The target is alpha-ribazole phosphatase from Urinicoccus.

Target sequence: MKISLIRHGQSQANVEGVYASIDTPLTSLGQESLKFLAQKPPQGDLYVSPAKRAIQTAEGIFSRPGKIEDRLLEISYGALEGLTFSQSQDSYPQEVKTWLENPFDNGPPQGESIKQLLDRVEDLLHSWIQKDHDVVAVTHEGVIRAFLALAVGKKESYFNFFIENASLSSLRVEGGFTQILQINYK

Starting minibinder: MTLKERFVEKLRENGFDVDEKDVLDIFESKKGDYIAVVRYKKYDNALLVAPIHPKDKDKLTIKSIAIFH

Predicted complex (target, then binder):
């Protein structure tokens, strides 16, 4: 089976330098960047993160609705959502320090660690493998990094992947192993 | 040369297009590394987090790079 992973287009939080929330929309540039994928959309069962920027991205690429999948949400920044880095330090100085010293084991206040993200993405990957249908997912950088780290079989590789806005990355699952086919196709 | 200037120079040597004004904080971790936090404009203002080891007092080594959007 094939899994196609699309990172949403540029969002308003990217431009403002704040931690995005579920309601953060695409910019007009983010919307325009979808034309490449809309010309030749990847095939498969369509899943979409419940975040507004992912829904807008799916609507800009596909002429059909996708299934909302909560496990495709970006790593949660919890209480830091909508803040700048400076504001997060002012409000949660020790929690931010603890998080950034070891983001694998620690999350922001009321947020997720990378380990927690990897666990929910691994659960989702397992459920898709059991269905054995081709999949298209519109999601976020952290989630795509998690899929790629799982495909390599080394969770510590999470930060070794950089995923561009409005890009396509793809995996193939066959014979009990996962292969990376593409990263950052645009 | 200030510590911030040294960290920016080291990041540039590793191919990161950063300026001193992009450095949001530098703090010392429990393990004795410095943690540099940078607003990385090239990638939509991502938060770049770099543990930097001050090996032999005069030589900085980037241990890893974490990027958050």
């Amino acid at each position: 089976m094939k899994i196609s992973l699309i990172r949403h287009g540029q969002s308003q939080a990217n431009v403002e330098g704040v931690y995005a929330s579920i309601d953060t929309p695409l910019t007009s540039l983010g919307q325009e960047s979808l034309k490449f994928l809309a010309q030749k959309p990847p095939q498969g069962d369509l899943y979409v993160s419940p975040a507004k920027r992912a829904i807008q991205t799916a609507e800009g690429i596909f002429s059909r609705p996708g299934k909302i999948e909560d496990r495709l949400l970006e790593i949660s920044y919890g209480a830091l959502e909508g803040l700048t880095f400076s504001q997060s330090q002012d409000s949660y100085p020790q929690e931010v320090k603890t998080w950034l010293e070891n983001p694998f084991d620690n999350g922001p206040p009321q947020g997720e660690s990378i380990k927690q993200l990897l666990d929910r993405v691994e659960d989702l990957l397992h459920s898709w493998i059991q269905k054995d249908h081709d999949v298209v997912a519109v999601t976020h950088e952290g989630v795509i990094r998690a899929f790629l780290a799982l495909a390599v079989g080394k969770k510590e590789s999470y930060f070794n992947f950089f995923i561009e806005n409005a890009s396509l990355s793809s995996l193939r699952v066959e014979g009990g192993f996962t292969q990376i086919l593409q990263i950052n196709y645009k | 040369m200030t510590l911030k200037e040294r960290f920016v120079e080291k990041l540039r040597e590793n191919g990161f297009d950063v300026d001193e004004k992009d450095v949001l904080d530098i703090f010392e971790s429990k393990k004795g590394d410095y943690i540099a936090v940078v607003r990385y404009k090239k990638y939509d203002n991502a938060l770049l987090v770099a543990p930097i080891h001050p090996k032999d007092k005069d030589k900085l080594t980037i241990k890893s790079i974490a990027i958050f959007h």

All structures and binding changes here are computational predictions, not measurements.

For the S64R mutant of the binder, binding to the target probably persists unchanged. S64, on strand 4, has no stable partner, whereas the longer arginine reaches target F159. That contact brings no clear benefit here, and the starting design remains the reference, the best design so far.

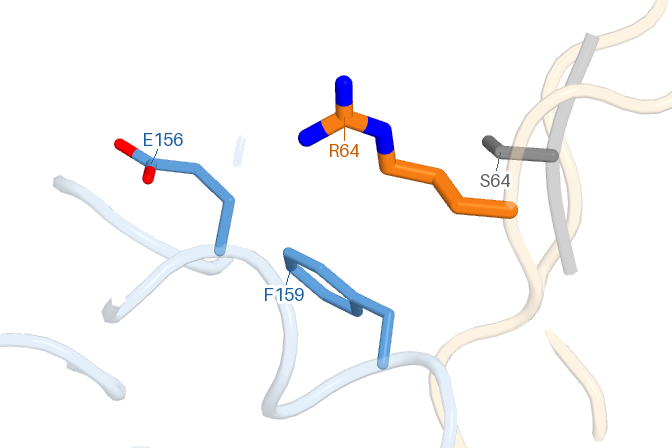
S64R is shown with target E156 and F159, with the old side chain in gray, the new one in orange and target residues in blue. These views use one predicted model apiece and draw its polar contacts as dashes; only those that persist from model to model count as bonds in the text.

What is modeled next is D25Q/F27W/E28A, on strand 1, and it appears to leave binding unaffected. Tryptophan extends the contact at position 27 from target K97 to F85 and L100 as well. Glutamine keeps the aspartate's contacts with target F85 and Q89, and alanine preserves the hydrogen bond to target K97, which needs only the binder's backbone. Binder S29, however, loses target E101. None of these substitutions is kept.

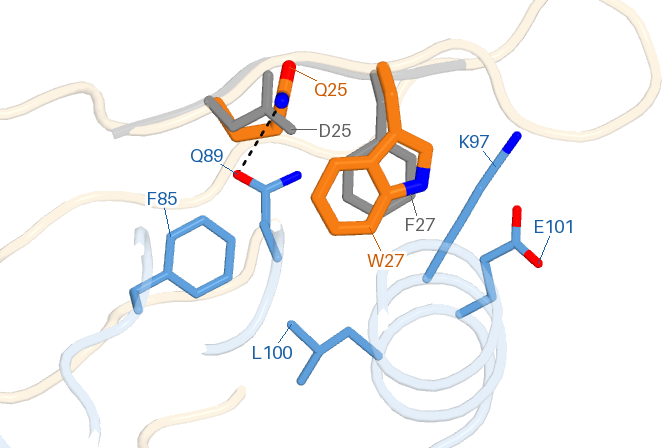
F27W and D25Q are shown with target F85, Q89, K97, L100 and E101.

With the loop substitutions D44G/H69N, predicted binding comes out about equal to the reference, which stays. Glycine gives up a hydrogen bond to target Q10 and most of the contact with N14. At the binder's C terminus, asparagine keeps the histidine's hydrogen bond to target E141 and adds one to N14, but loses the backbone bond to Y77.

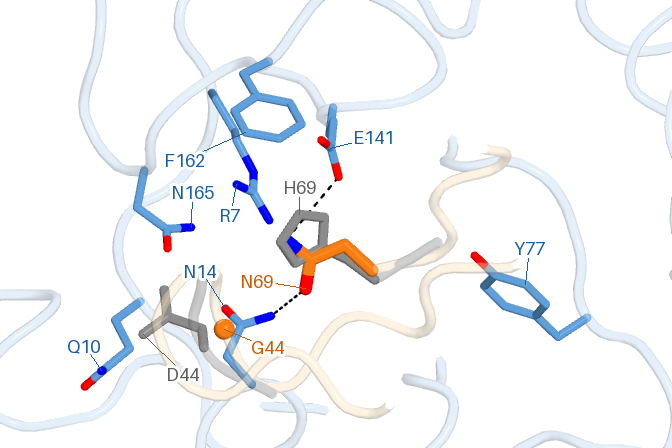
H69N and D44G are shown with target residues including Q10, N14, Y77 and E141.

For the F27W/Y43H mutant, binding probably improves. Where F27 met only target K97, the larger indole lies against K97, L100 and E101 and hydrogen-bonds to E101, which a phenyl ring cannot do. Loop residue H43 keeps the tyrosine's contact with target F162 and adds a hydrogen bond to E141. Both changes make chemical sense, but neither is tested alone, and F27W gave no net gain in its earlier combination. This mutant becomes the reference.

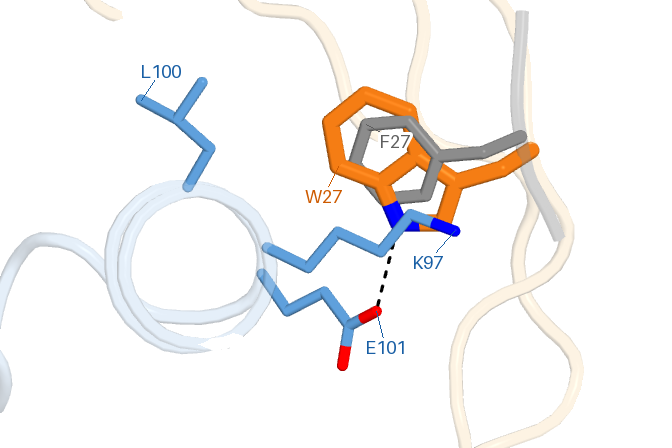
F27W is shown with target K97, L100 and E101.

Modeling I67T, on strand 4, suggests that binding is unaffected. Threonine retains the backbone hydrogen bond to target R145 and the contact with F162, while exchanging the isoleucine's packing against R145 for another hydrogen bond. It looks like an even trade, and I67 stays.

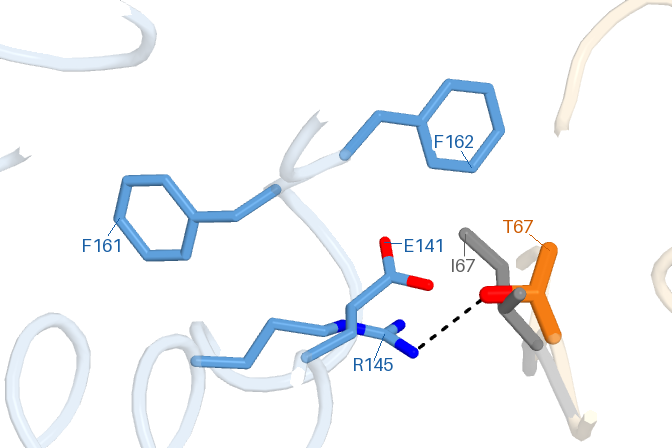
I67T is shown with target E141, R145, F161 and F162.

With D25E/V37A/R39K, predicted binding comes out weaker than for the reference. Binder E25 keeps the bond to target Q89 and adds contact with F85 and a salt bridge to K97. On strand 2, A37 still touches target F85 with a smaller side chain, but K39 loses the arginine's packing and hydrogen bond at the backbone of target G17. The strand 2 changes may outweigh the salt bridge, though the three effects cannot be separated.

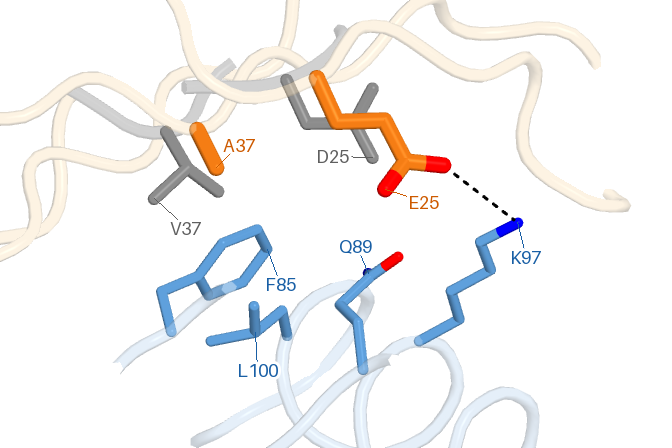
D25E and V37A are shown with target F85, Q89, K97 and L100.

For H69R, binding probably stays much as it is. In the reference, the histidine hydrogen-bonds to target R7 and E141, and through its backbone to A20 and Y77. Arginine instead forms a salt bridge with target E141 and reaches F162 and the backbone of I163, but brings positive charge close to R7. Binder R39 and H43 also lose their hydrogen bonds to the target. Gains and losses seem to cancel, and the reference is unchanged.

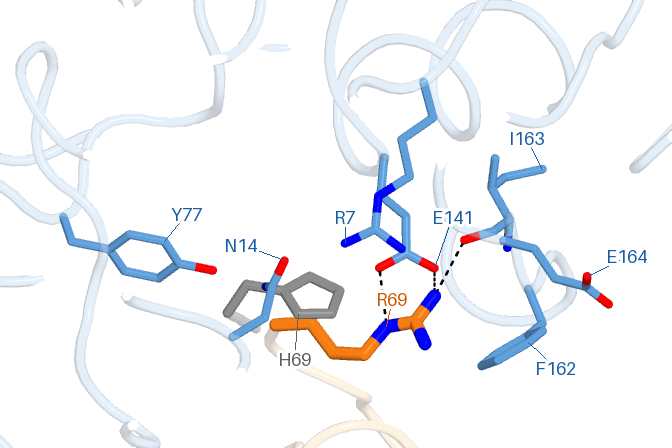
H69R is shown with target residues including R7, E141, F162 and I163.

What is modeled in this case is F16Y/S64R/H69N, and it appears to enhance binding. Binder loop position 16 rests against target F162 before and after, as position 64 does against target F159. N69 keeps the bonds to target Y77 and E141 but drops those to R7 and A20. These contacts do not explain the gain, and no single substitution can be credited. All three are carried into the new reference.

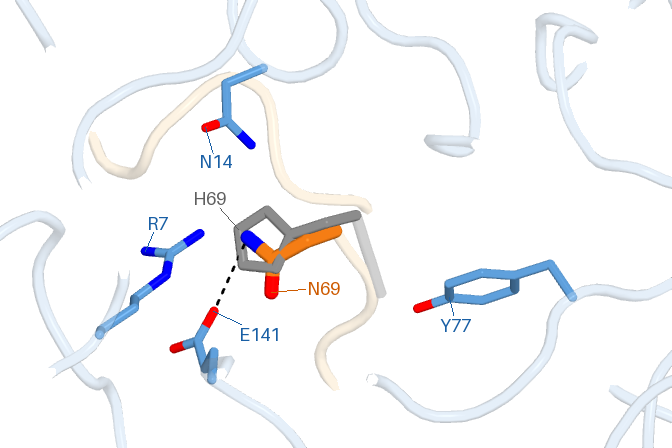
H69N is shown with target R7, N14, Y77 and E141.

With K41P/R64S, computed binding is about level with the reference, which is retained. Loop position 41 has no lasting contact with the target as either lysine or proline. Returning to serine at 64 removes the contact with target F159, and binder R39 loses its bond to target G17. The arginine at 64 therefore seems dispensable in this background, unless the proline compensates.

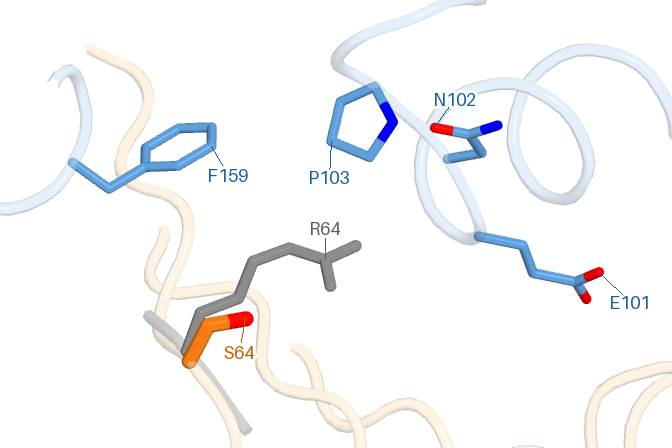
R64S is shown with target E101, N102, P103 and F159.

For the L24F/K30H/N69E mutant, binding probably deteriorates. F24 sits against target F85 as the leucine did, and loop residue H30 turns a glancing contact with target E101 into a hydrogen bond. Binder E69 gains a salt bridge to target R7, but loses the hydrogen bond to E141 and puts its carboxylate near both E74 and E141. Repulsion from these target acids is a plausible cause, although the other substitutions may contribute.

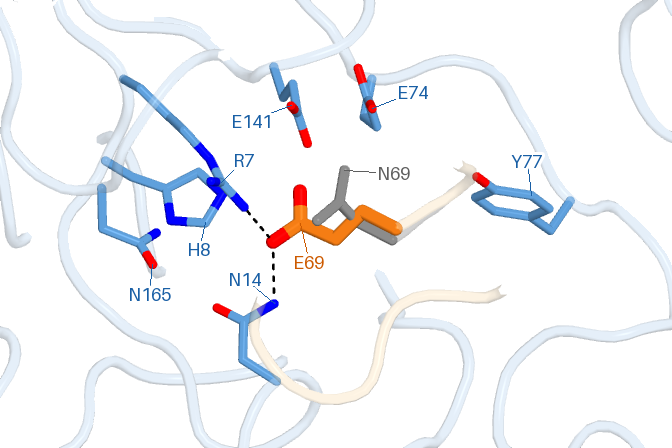
N69E is shown with target residues including R7, E74, Y77 and E141.

When L24K/I67V/N69D is modeled, it appears to impair binding. K24 still lies against target F85, and V67 keeps its backbone bond to target R145 while its side chain moves from F162 to E141. D69 pairs with target R7 and hydrogen-bonds to H8, but loses the bond to E141 and approaches E74. A second setback with an acid at binder position 69 supports the repulsion idea, again without isolating it.

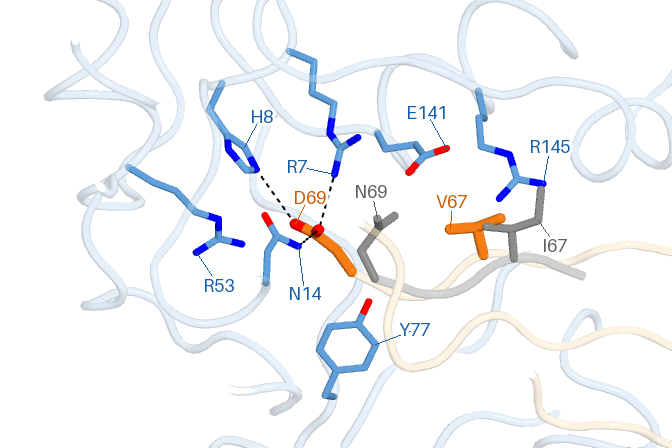
N69D and I67V are shown with target residues including R7, H8, E141 and R145.

With D44G alone, predicted binding comes out about equal to the reference. Glycine loses the aspartate's salt bridge to target R7 and only grazes N14. Its binder neighbor H43 picks up hydrogen bonds to target R7 and the backbone of I163, which may make up the difference. D44 stays.

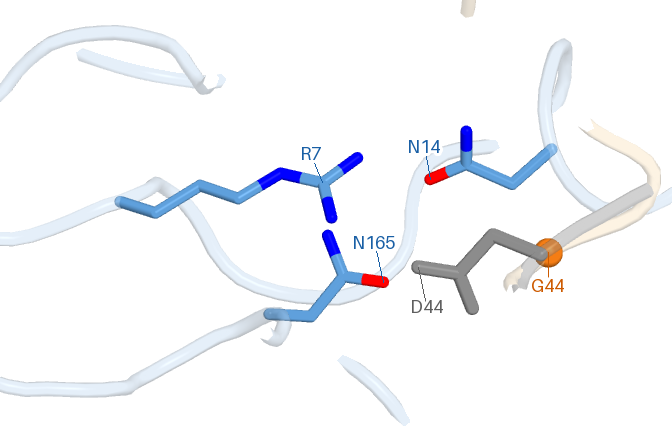
D44G is shown with target R7, N14 and N165.

For W27N/I67Q, binding probably weakens. The small, polar asparagine keeps none of the tryptophan's contacts with target K97, L100 and E101, and binder F68 also loses target L100. Q67 preserves the isoleucine's contacts and adds a hydrogen bond to target E141, so the missing aromatic ring is the likelier cause.

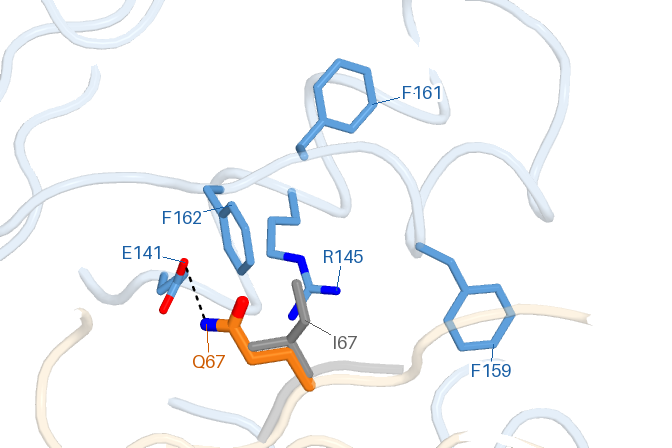
I67Q is shown with target E141, R145, F159, F161 and F162.

What is modeled here is L47I/L48K, on strand 3, and it appears to impair binding severely. I47 loses the leucine's contact with target F85, and position 48 goes from brushing target F162 to brushing E101. The whole binder shifts on the target, with H43 leaving target E141 and F162 for N14. A β-branched residue may fit poorly at 47, or a charge at 48 may disturb the binder's own packing; this mutant cannot distinguish the two.

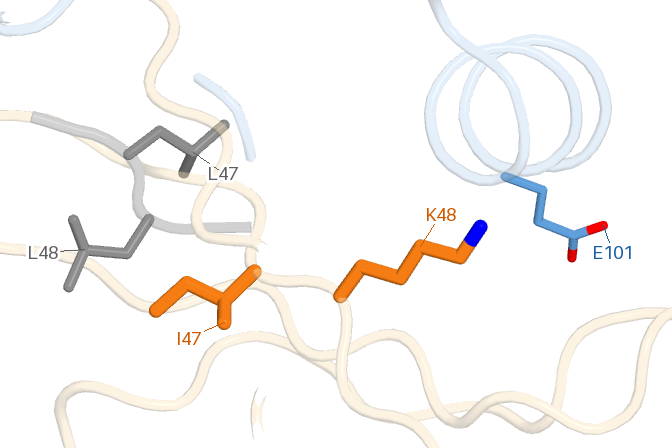
L48K and L47I are shown with target E101, with the old binder superimposed on the new pose.

With P51K, also on strand 3, predicted binding comes out stronger than for the reference. The proline has no stable target contact, and the lysine only just reaches target E101. The larger change is at binder R64, which now hydrogen-bonds to the backbone of target L100 and E101 and lies against P103. The benefit may thus be indirect, perhaps because removing the proline lets the strands adjust. This mutant becomes the reference.

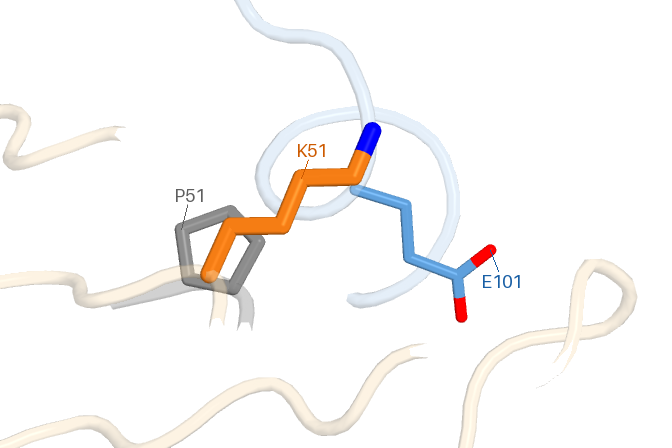
P51K is shown with target E101.

For the L47W mutant, binding probably deteriorates. Leucine sits against target Y19 and F85, and tryptophan keeps both while spreading onto G17 and V18. Binder R39, however, loses both its packing and its hydrogen bond at target G17. The indole seems to crowd out the arginine, so the added surface comes at a neighbor's expense. L47 stays.

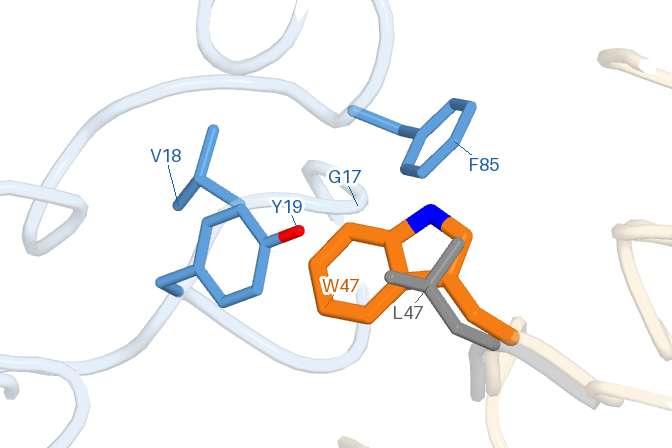
L47W is shown with target G17, V18, Y19 and F85.

The best design overall is F16Y/F27W/Y43H/P51K/S64R/H69N. It is predicted to bind far better than the starting design, and its interface is modeled with confidence.

Final sequence: MTLKERFVEKLRENGYDVDEKDVLDIWESKKGDYIAVVRYKKHDNALLVAKIHPKDKDKLTIKRIAIFN

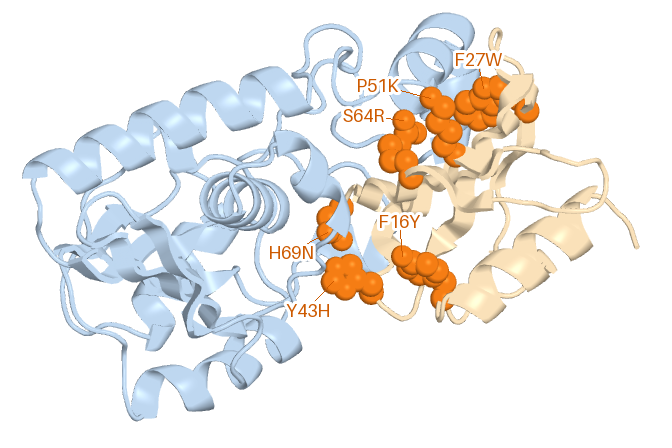
The final complex is shown with the target in pale blue, the binder in pale orange and the side chains that differ from the start as orange spheres.

The predictions favor a binder whose strands cover the target's nonpolar side chains. Binder L24, V37 and L47 gather around target F85, while binder F68 meets target Y77, W99, L100 and P103, although F68 is never varied. Position 27 appears to want an aromatic ring, with tryptophan spanning target K97, L100 and E101. Leucine is favored at 47: tryptophan does worse, and isoleucine combined with lysine at 48 does far worse. Position 67 bonds to target R145 through its backbone and accepts threonine as well as isoleucine.

Around that core, the predictions favor hydrogen-bonding partners for target E141, here binder H43 and N69. Histidine and arginine are also tolerated at 69, but acids are best avoided, even though they pair with target R7. Binder arginines at 39 and 64 reach the target backbone, the latter once lysine replaces proline at 51. The R39 bond is lost in several neutral mutants, so it does not seem essential on its own, and the same holds for the salt bridge made by binder D44. An added salt bridge or a larger ring does not by itself improve predicted binding, and should be weighed against the nearby charges and the contacts it displaces.